The target is a septation protein of the SpoVG family, from an Omnitrophica bacterium.

Target sequence: MMKENNGLEVLKIHRLNGESNLKAFADVAFAGMFLVKGLKVVEGKNGLFVGMPGRVDKEGKWHNIAYPLTKEFKALLTDIVLSAYESE

Starting nanobody, numbered sequentially along the chain: QVQLQESGGGLVQAGGSLRLSCAASGSTSNINAMGWYRQAPGKQRELVAHSLSSGITYYADSVKGRFTISRDNAKNTVYLQMNSLKPEDTAVYYCNARPIYSDGGTKTYWGQGTQVTVSS

In silico complex, binder last:
Amino acid sequence: MMKENNGLEVLKIHRLNGESNLKAFADVAFAGMFLVKGLKVVEGKNGLFVGMPGRVDKEGKWHNIAYPLTKEFKALLTDIVLSAYESE
Amino acid sequence: QVQLQESGGGLVQAGGSLRLSCAASGSTSNINAMGWYRQAPGKQRELVAHSLSSGITYYADSVKGRFTISRDNAKNTVYLQMNSLKPEDTAVYYCNARPIYSDGGTKTYWGQGTQVTVSS
């Protein structure tokens, strides 16, 4: 069952077995018009969090390539992804 | 720690209504999401509805238009108004809550569940 609320829809949860703290990848559609792939579900010290997709530059530094601009949208994106992750 | 207590379940005829309540207690100051999941026998637990502290709500497609989530942030209580109930809605309904911590992590706390049975 897909989550279709507030213009956000989790299209896929790809669960990982045997991985340490990385539990899954998520692909999320925005407003039915824009897809961001490879959000990460990660077990951290204070529970699960959602990591943003990114790349490593030549100096080895990580850079997010897509991310929420507001605290409120980050909270919504996080909750929708984790709700989809925990539904299966 | 967050403790959750559901109430309002029961037996109802198809087409009827029920209202579920869930109150959170304990360390409640950072709760972002509260809502409802359900699990029928032999099936996976599925989202029904969530309400964020901002007022944003969202629903599973199977309940849109029939169920309404609402929330009293001052009481840390979430409600689920269930109308036009169908036998397919029969399940144990679990409340949950997700506080958000400063590092962006969250833990999901679950209630014990309340049975909803819809007879045909």

Nothing here is measured in a lab: every structure and every effect is a computational prediction.

## Position 101

Q: Y101, in the nanobody's CDR3, rests against N46 in a target loop. What does Y101I do?

A: The predicted effect is negative, and the variant has no reliable binding pose. A flat aromatic ring may cover the asparagine better than branched isoleucine can. The starting sequence remains the working design.

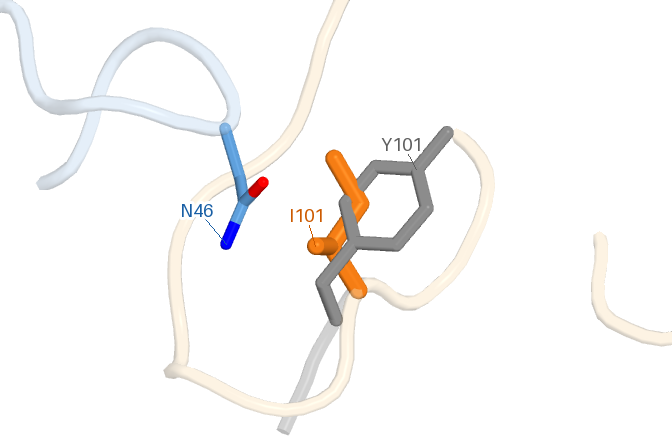
Y101I beside target N46, with the old side chain in gray, the new one in orange and target residues in blue. In every panel, a dashed line is a polar contact in that particular model; the discussion ignores those that don't recur across predictions.

## Positions 58 and 103

Q: In CDR2, Y58 lies against target N5, L76, D79 and I80 and hydrogen-bonds to D79 and S83. In CDR3, D103 touches and hydrogen-bonds to target N46. How do Y58R and D103Y fare together?

A: The pair ranks lower and is dropped. Its placement on the target is uncertain. Arginine might seem a natural partner for acidic D79, but it gives up tyrosine's ring and hydroxyl. Either edit could be responsible.

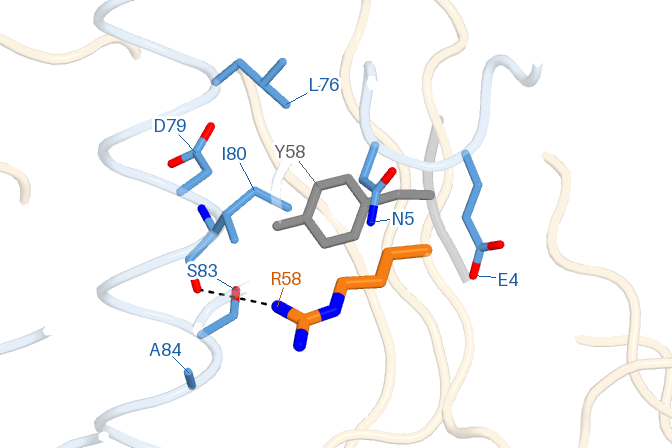
Y58R among target E4, N5, L76, D79, I80, S83 and A84.

## Proline at 103

Q: What happens when D103P alone replaces the aspartate that bonds to target N46?

A: The effect is predicted to be negative, with no dependable pose, so D103 stays. Proline removes the polar side chain and restricts the backbone, which may distort CDR3.

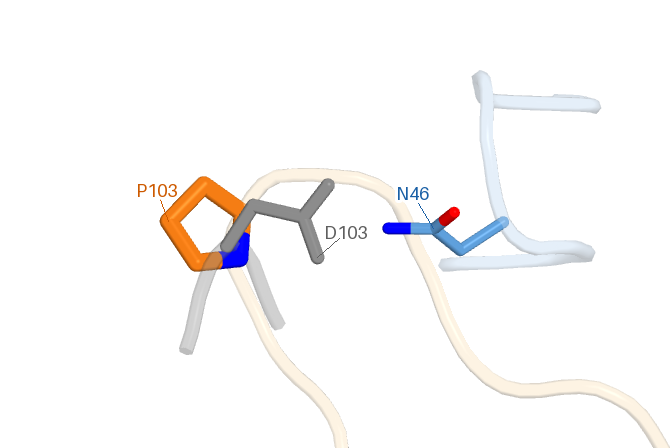
D103P next to target N46.

## Asparagine at 103

Q: D103N keeps the shape of that N46 partner but removes its charge. Does it matter?

A: The variant ranks about level and is not adopted. N103 only grazes target N46, so neither the charge nor the hydrogen bond seems essential. That suggests proline's problem is loop geometry.

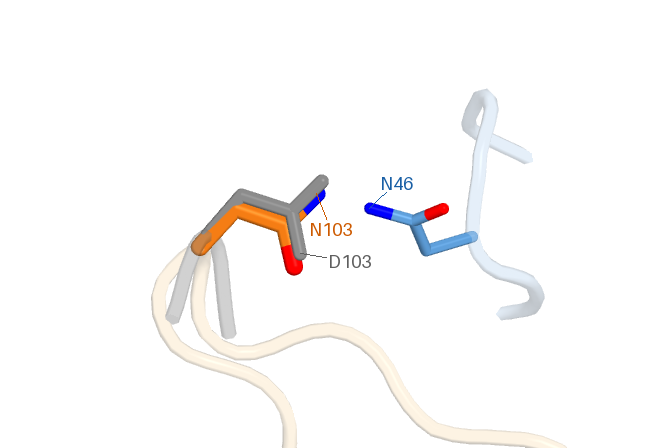
D103N alongside target N46.

## Position 59

Q: Y59, in CDR2, only brushes N5, near the target's N-terminus. What comes of Y59W?

A: The predicted effect is strongly positive, and this becomes the working design. W59 lies against target N5 and hydrogen-bonds to it through its own backbone. Elsewhere, the nanobody's L47 and Y58 now press on target S83, and its K64 on target E4. The larger ring probably helps seat this whole side of the interface.

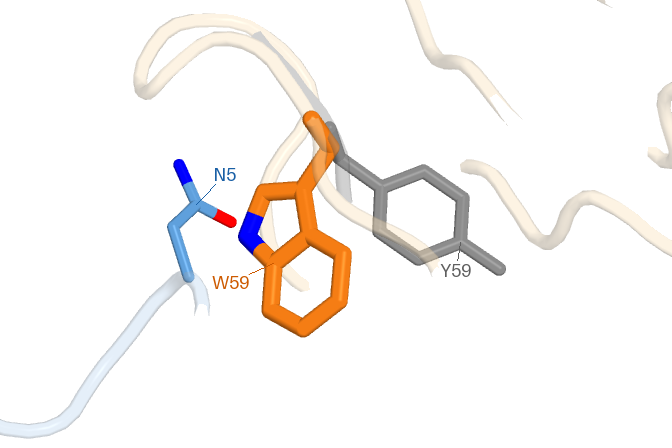
Y59W at target N5.

## Phenylalanine at 58

Q: Y58 contacts target N5, L76, D79, I80 and S83, with hydrogen bonds to S83 and to the side chain and backbone of D79. What if Y58F removes just its hydroxyl?

A: The variant ranks far lower, has no trustworthy pose and is discarded. Because the ring is still there, this points to the hydroxyl, which probably fixes the nanobody against D79 and S83 on the target's helix.

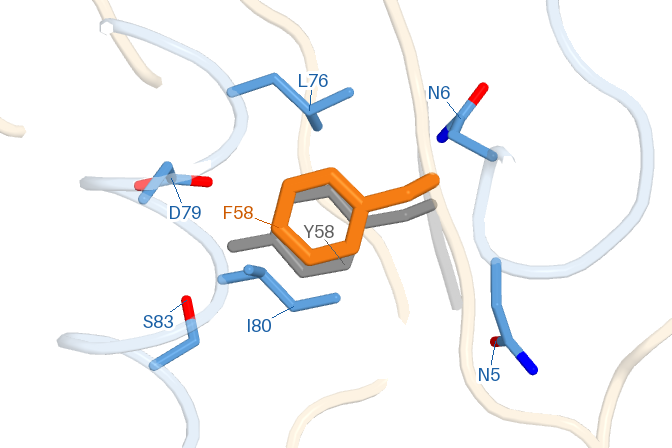
Y58F with target N5, N6, L76, D79, I80 and S83.

## Positions 58 and 107

Q: Y58S puts a small hydroxyl side chain at that same helix contact, while K107R changes a CDR3 lysine lying against target N46 and G47. What is the combined effect?

A: It is predicted to be strongly negative, with no clear docking arrangement, and neither edit is kept. Serine is probably too short to put its hydroxyl where tyrosine does, and it has no ring to cover L76 and I80. K107R's share is unknown.

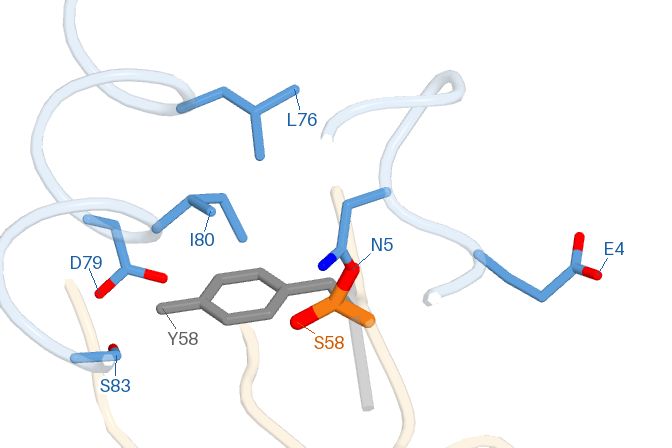
Y58S near target E4, N5, L76, D79, I80 and S83.

## Positions 58 and 104

Q: Y58R again replaces the tyrosine bonded to target D79 and S83. It now comes with G104S, at a CDR3 glycine that hardly reaches target L48 and F49. Where does this pair rank?

A: Far lower, and without a convincing pose, so the working design stands. Serine could stiffen the loop, but its effect is not isolated. Every variant lacking Y58 has lost ground, making that loss the likelier cause.

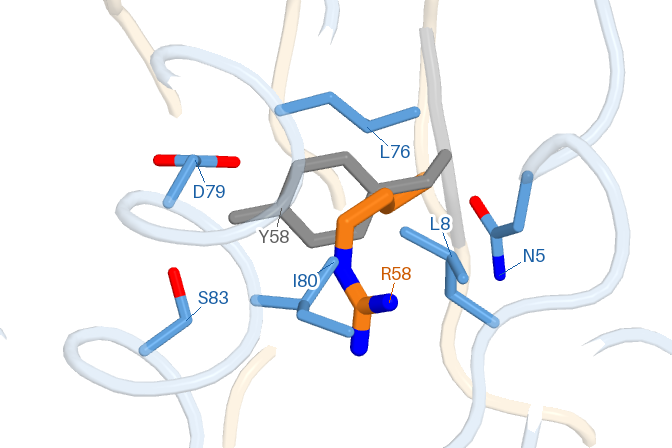
Y58R surrounded by target N5, L8, L76, D79, I80 and S83.

## Position 54

Q: S54, in CDR2, makes only glancing contact with E72 on the target's helix. How does S54D fare?

A: The predicted effect is neutral, and S54 stays. D54 also remains at the fringe of E72, perhaps too far away for the like charges to matter. A backbone hydrogen bond appears between the nanobody's R45 and target E88, without lifting the ranking.

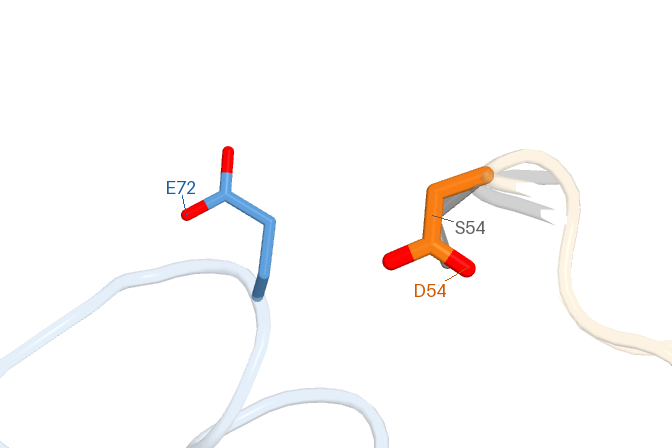
D54 and the serine it replaces in S54D, near target E72.

## Histidine at 59

Q: W59 rests on target N5 and bonds to it through the backbone. What does another aromatic side chain do there, in W59H?

A: The variant ranks much lower and its pose is unresolved, so W59 is retained. Histidine has the same backbone groups but a smaller, more polar ring. With tryptophan also beating tyrosine, the position seems to reward a broad aromatic surface.

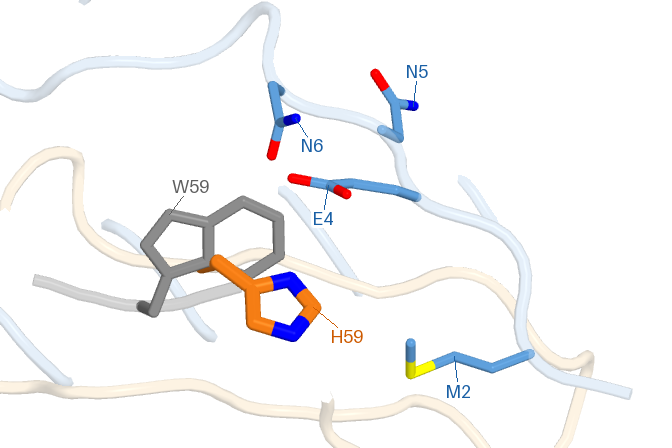
W59H by target M2, E4, N5 and N6.

## Position 106

Q: T106, in CDR3, makes backbone-to-backbone hydrogen bonds with target N46 and the strand residue L48. What follows from T106H?

A: The predicted effect is positive, and the edit joins the working design. H106 gives up the N46 bond, keeps the backbone pairing with L48 and adds a side-chain bond to L48's backbone. It also reaches target T78 and L82, so it plausibly helps by bridging strand and helix. The bond between nanobody R45 and target E88 appears here too.

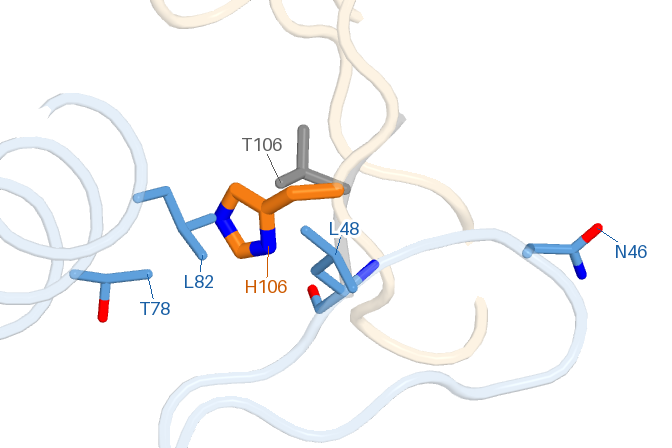
T106H with target N46, L48, T78 and L82.

## Position 32

Q: N32, in CDR1, scarcely meets A75 on the target's helix. What is the effect of N32F?

A: The variant ranks lower and is set aside. F32 does settle against target A75 and D79, so the contacts alone do not explain the drop.

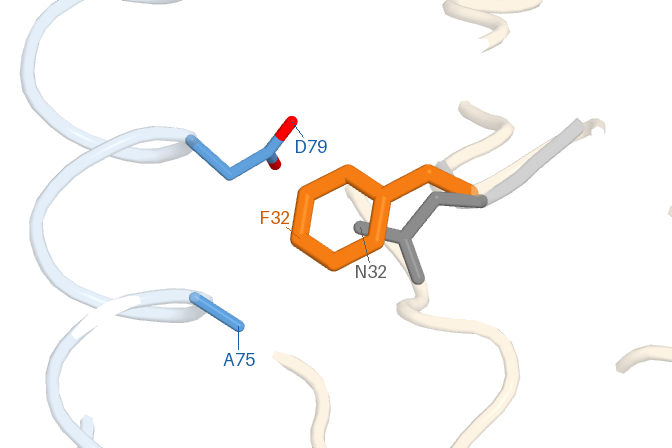
N32F facing target A75 and D79.

## Position 98

Q: R98, in CDR3, forms salt bridges with target D79 and E86, hydrogen-bonds to S83 and leans on L82. How does R98P change things?

A: The prediction is strongly negative, with no credible pose, and R98 is kept. Arginine's long, positively charged side chain suits this acidic helix face. Proline cannot replace those interactions and may also bend the base of CDR3.

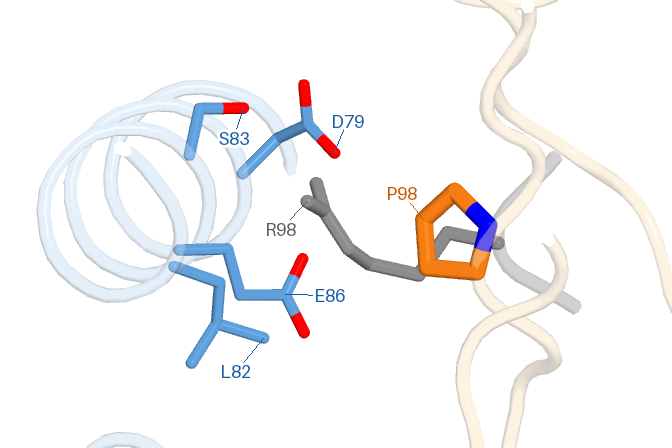
R98P, with the variant laid onto the earlier design's pose, beside target D79, L82, S83 and E86.

## Position 108

Q: T108, in CDR3, touches and hydrogen-bonds to target E86. What happens when T108S trims away its methyl group?

A: This variant ranks higher and becomes the working design. S108 keeps the hydrogen bond, while the nanobody's framework residue W110 now lies against E86. Losing the methyl may let the glutamate settle closer to that ring.

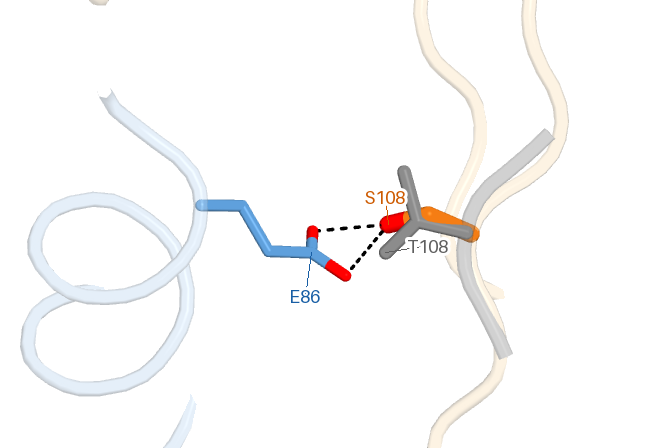
T108S at target E86.

## Positions 32 and 99

Q: N32F again replaces the asparagine that skims target A75. It is paired with P99V, at a CDR3 proline with no lasting target contact. How do they do?

A: The predicted effect is positive, and both edits are carried forward. F32 now contacts target T78 as well as A75 and D79. V99 stays off the target, and the nanobody's H50 loses a hydrogen bond to target S83.

Removing proline may let the loops shift to accommodate phenylalanine. However, P99V is never tried alone, and T108S has arrived since the earlier N32F variant, so the gain cannot be assigned to one edit.

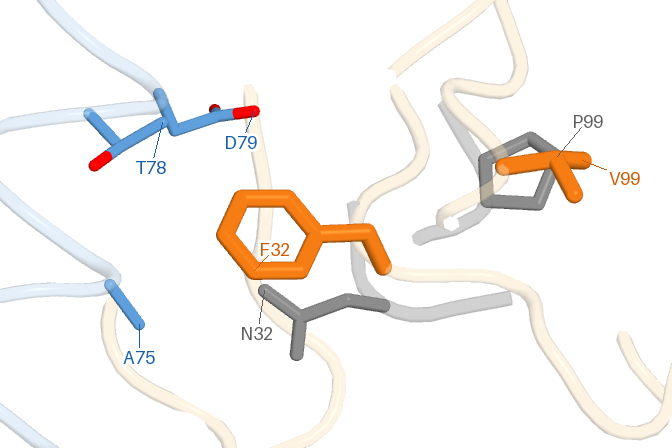
N32F and P99V, with target A75, T78 and D79.

## Position 52

Q: L52, in CDR2, sits against target A75, L76 and D79. What does L52F make of this spot?

A: It ranks far lower, with no well-defined pose, and L52 stays. Leucine probably fits this stretch of helix closely already, leaving little room for a larger, rigid ring.

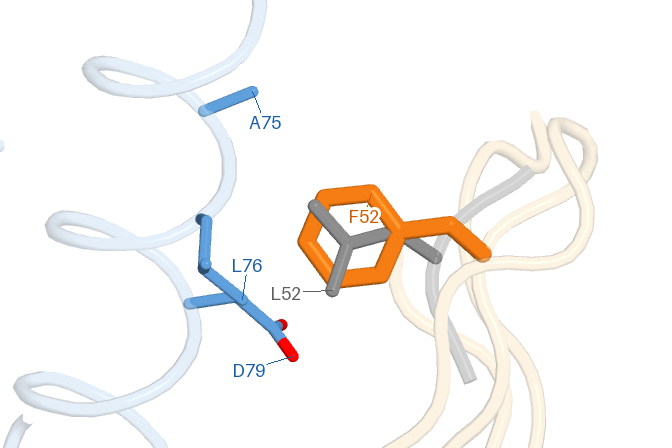
L52F against target A75, L76 and D79.

## What the target wants

The best design carries N32F, Y59W, P99V, T106H and T108S. It ranks far higher than the start, and its interface is predicted with confidence.

Final sequence: QVQLQESGGGLVQAGGSLRLSCAASGSTSNIFAMGWYRQAPGKQRELVAHSLSSGITYWADSVKGRFTISRDNAKNTVYLQMNSLKPEDTAVYYCNARVIYSDGGHKSYWGQGTQVTVSS

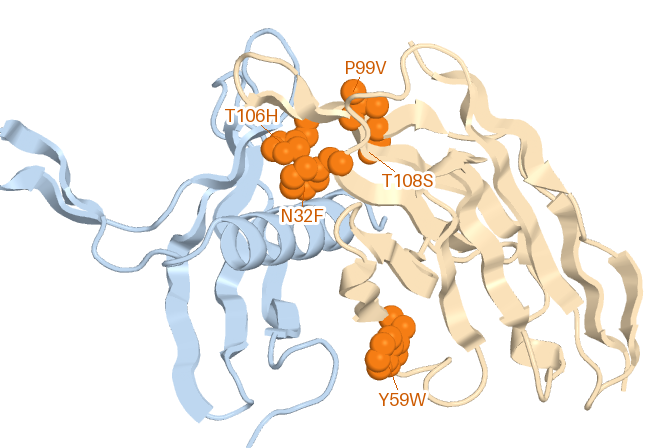
The whole final complex, with the target in pale blue, the nanobody in pale orange and side chains that differ from the start as orange spheres.

The predictions favor a binder centered on the target's helix from A75 to E86. Nanobody position 58 needs tyrosine, with a ring for target L76 and I80 and a hydroxyl for D79 and S83. Position 98 favors arginine, spanning target D79 and E86, and position 52 prefers leucine to phenylalanine. The nanobody's Y37 and H50 also hydrogen-bond to this helix, though neither is varied.

Around that core, the predictions favor tryptophan at 59 against target N5, tyrosine at 101 against N46, histidine at 106 between L48 and the helix, and a small hydroxyl side chain at 108 for E86. Phenylalanine at 32 is supported only alongside V99 and S108. Positions 54 and 103 tolerate the small polar swaps tried.

The edits to avoid are those that replace Y58, shrink the ring at 59, swap the ring at 101 for isoleucine, crowd position 52, or put proline at 98 or 103.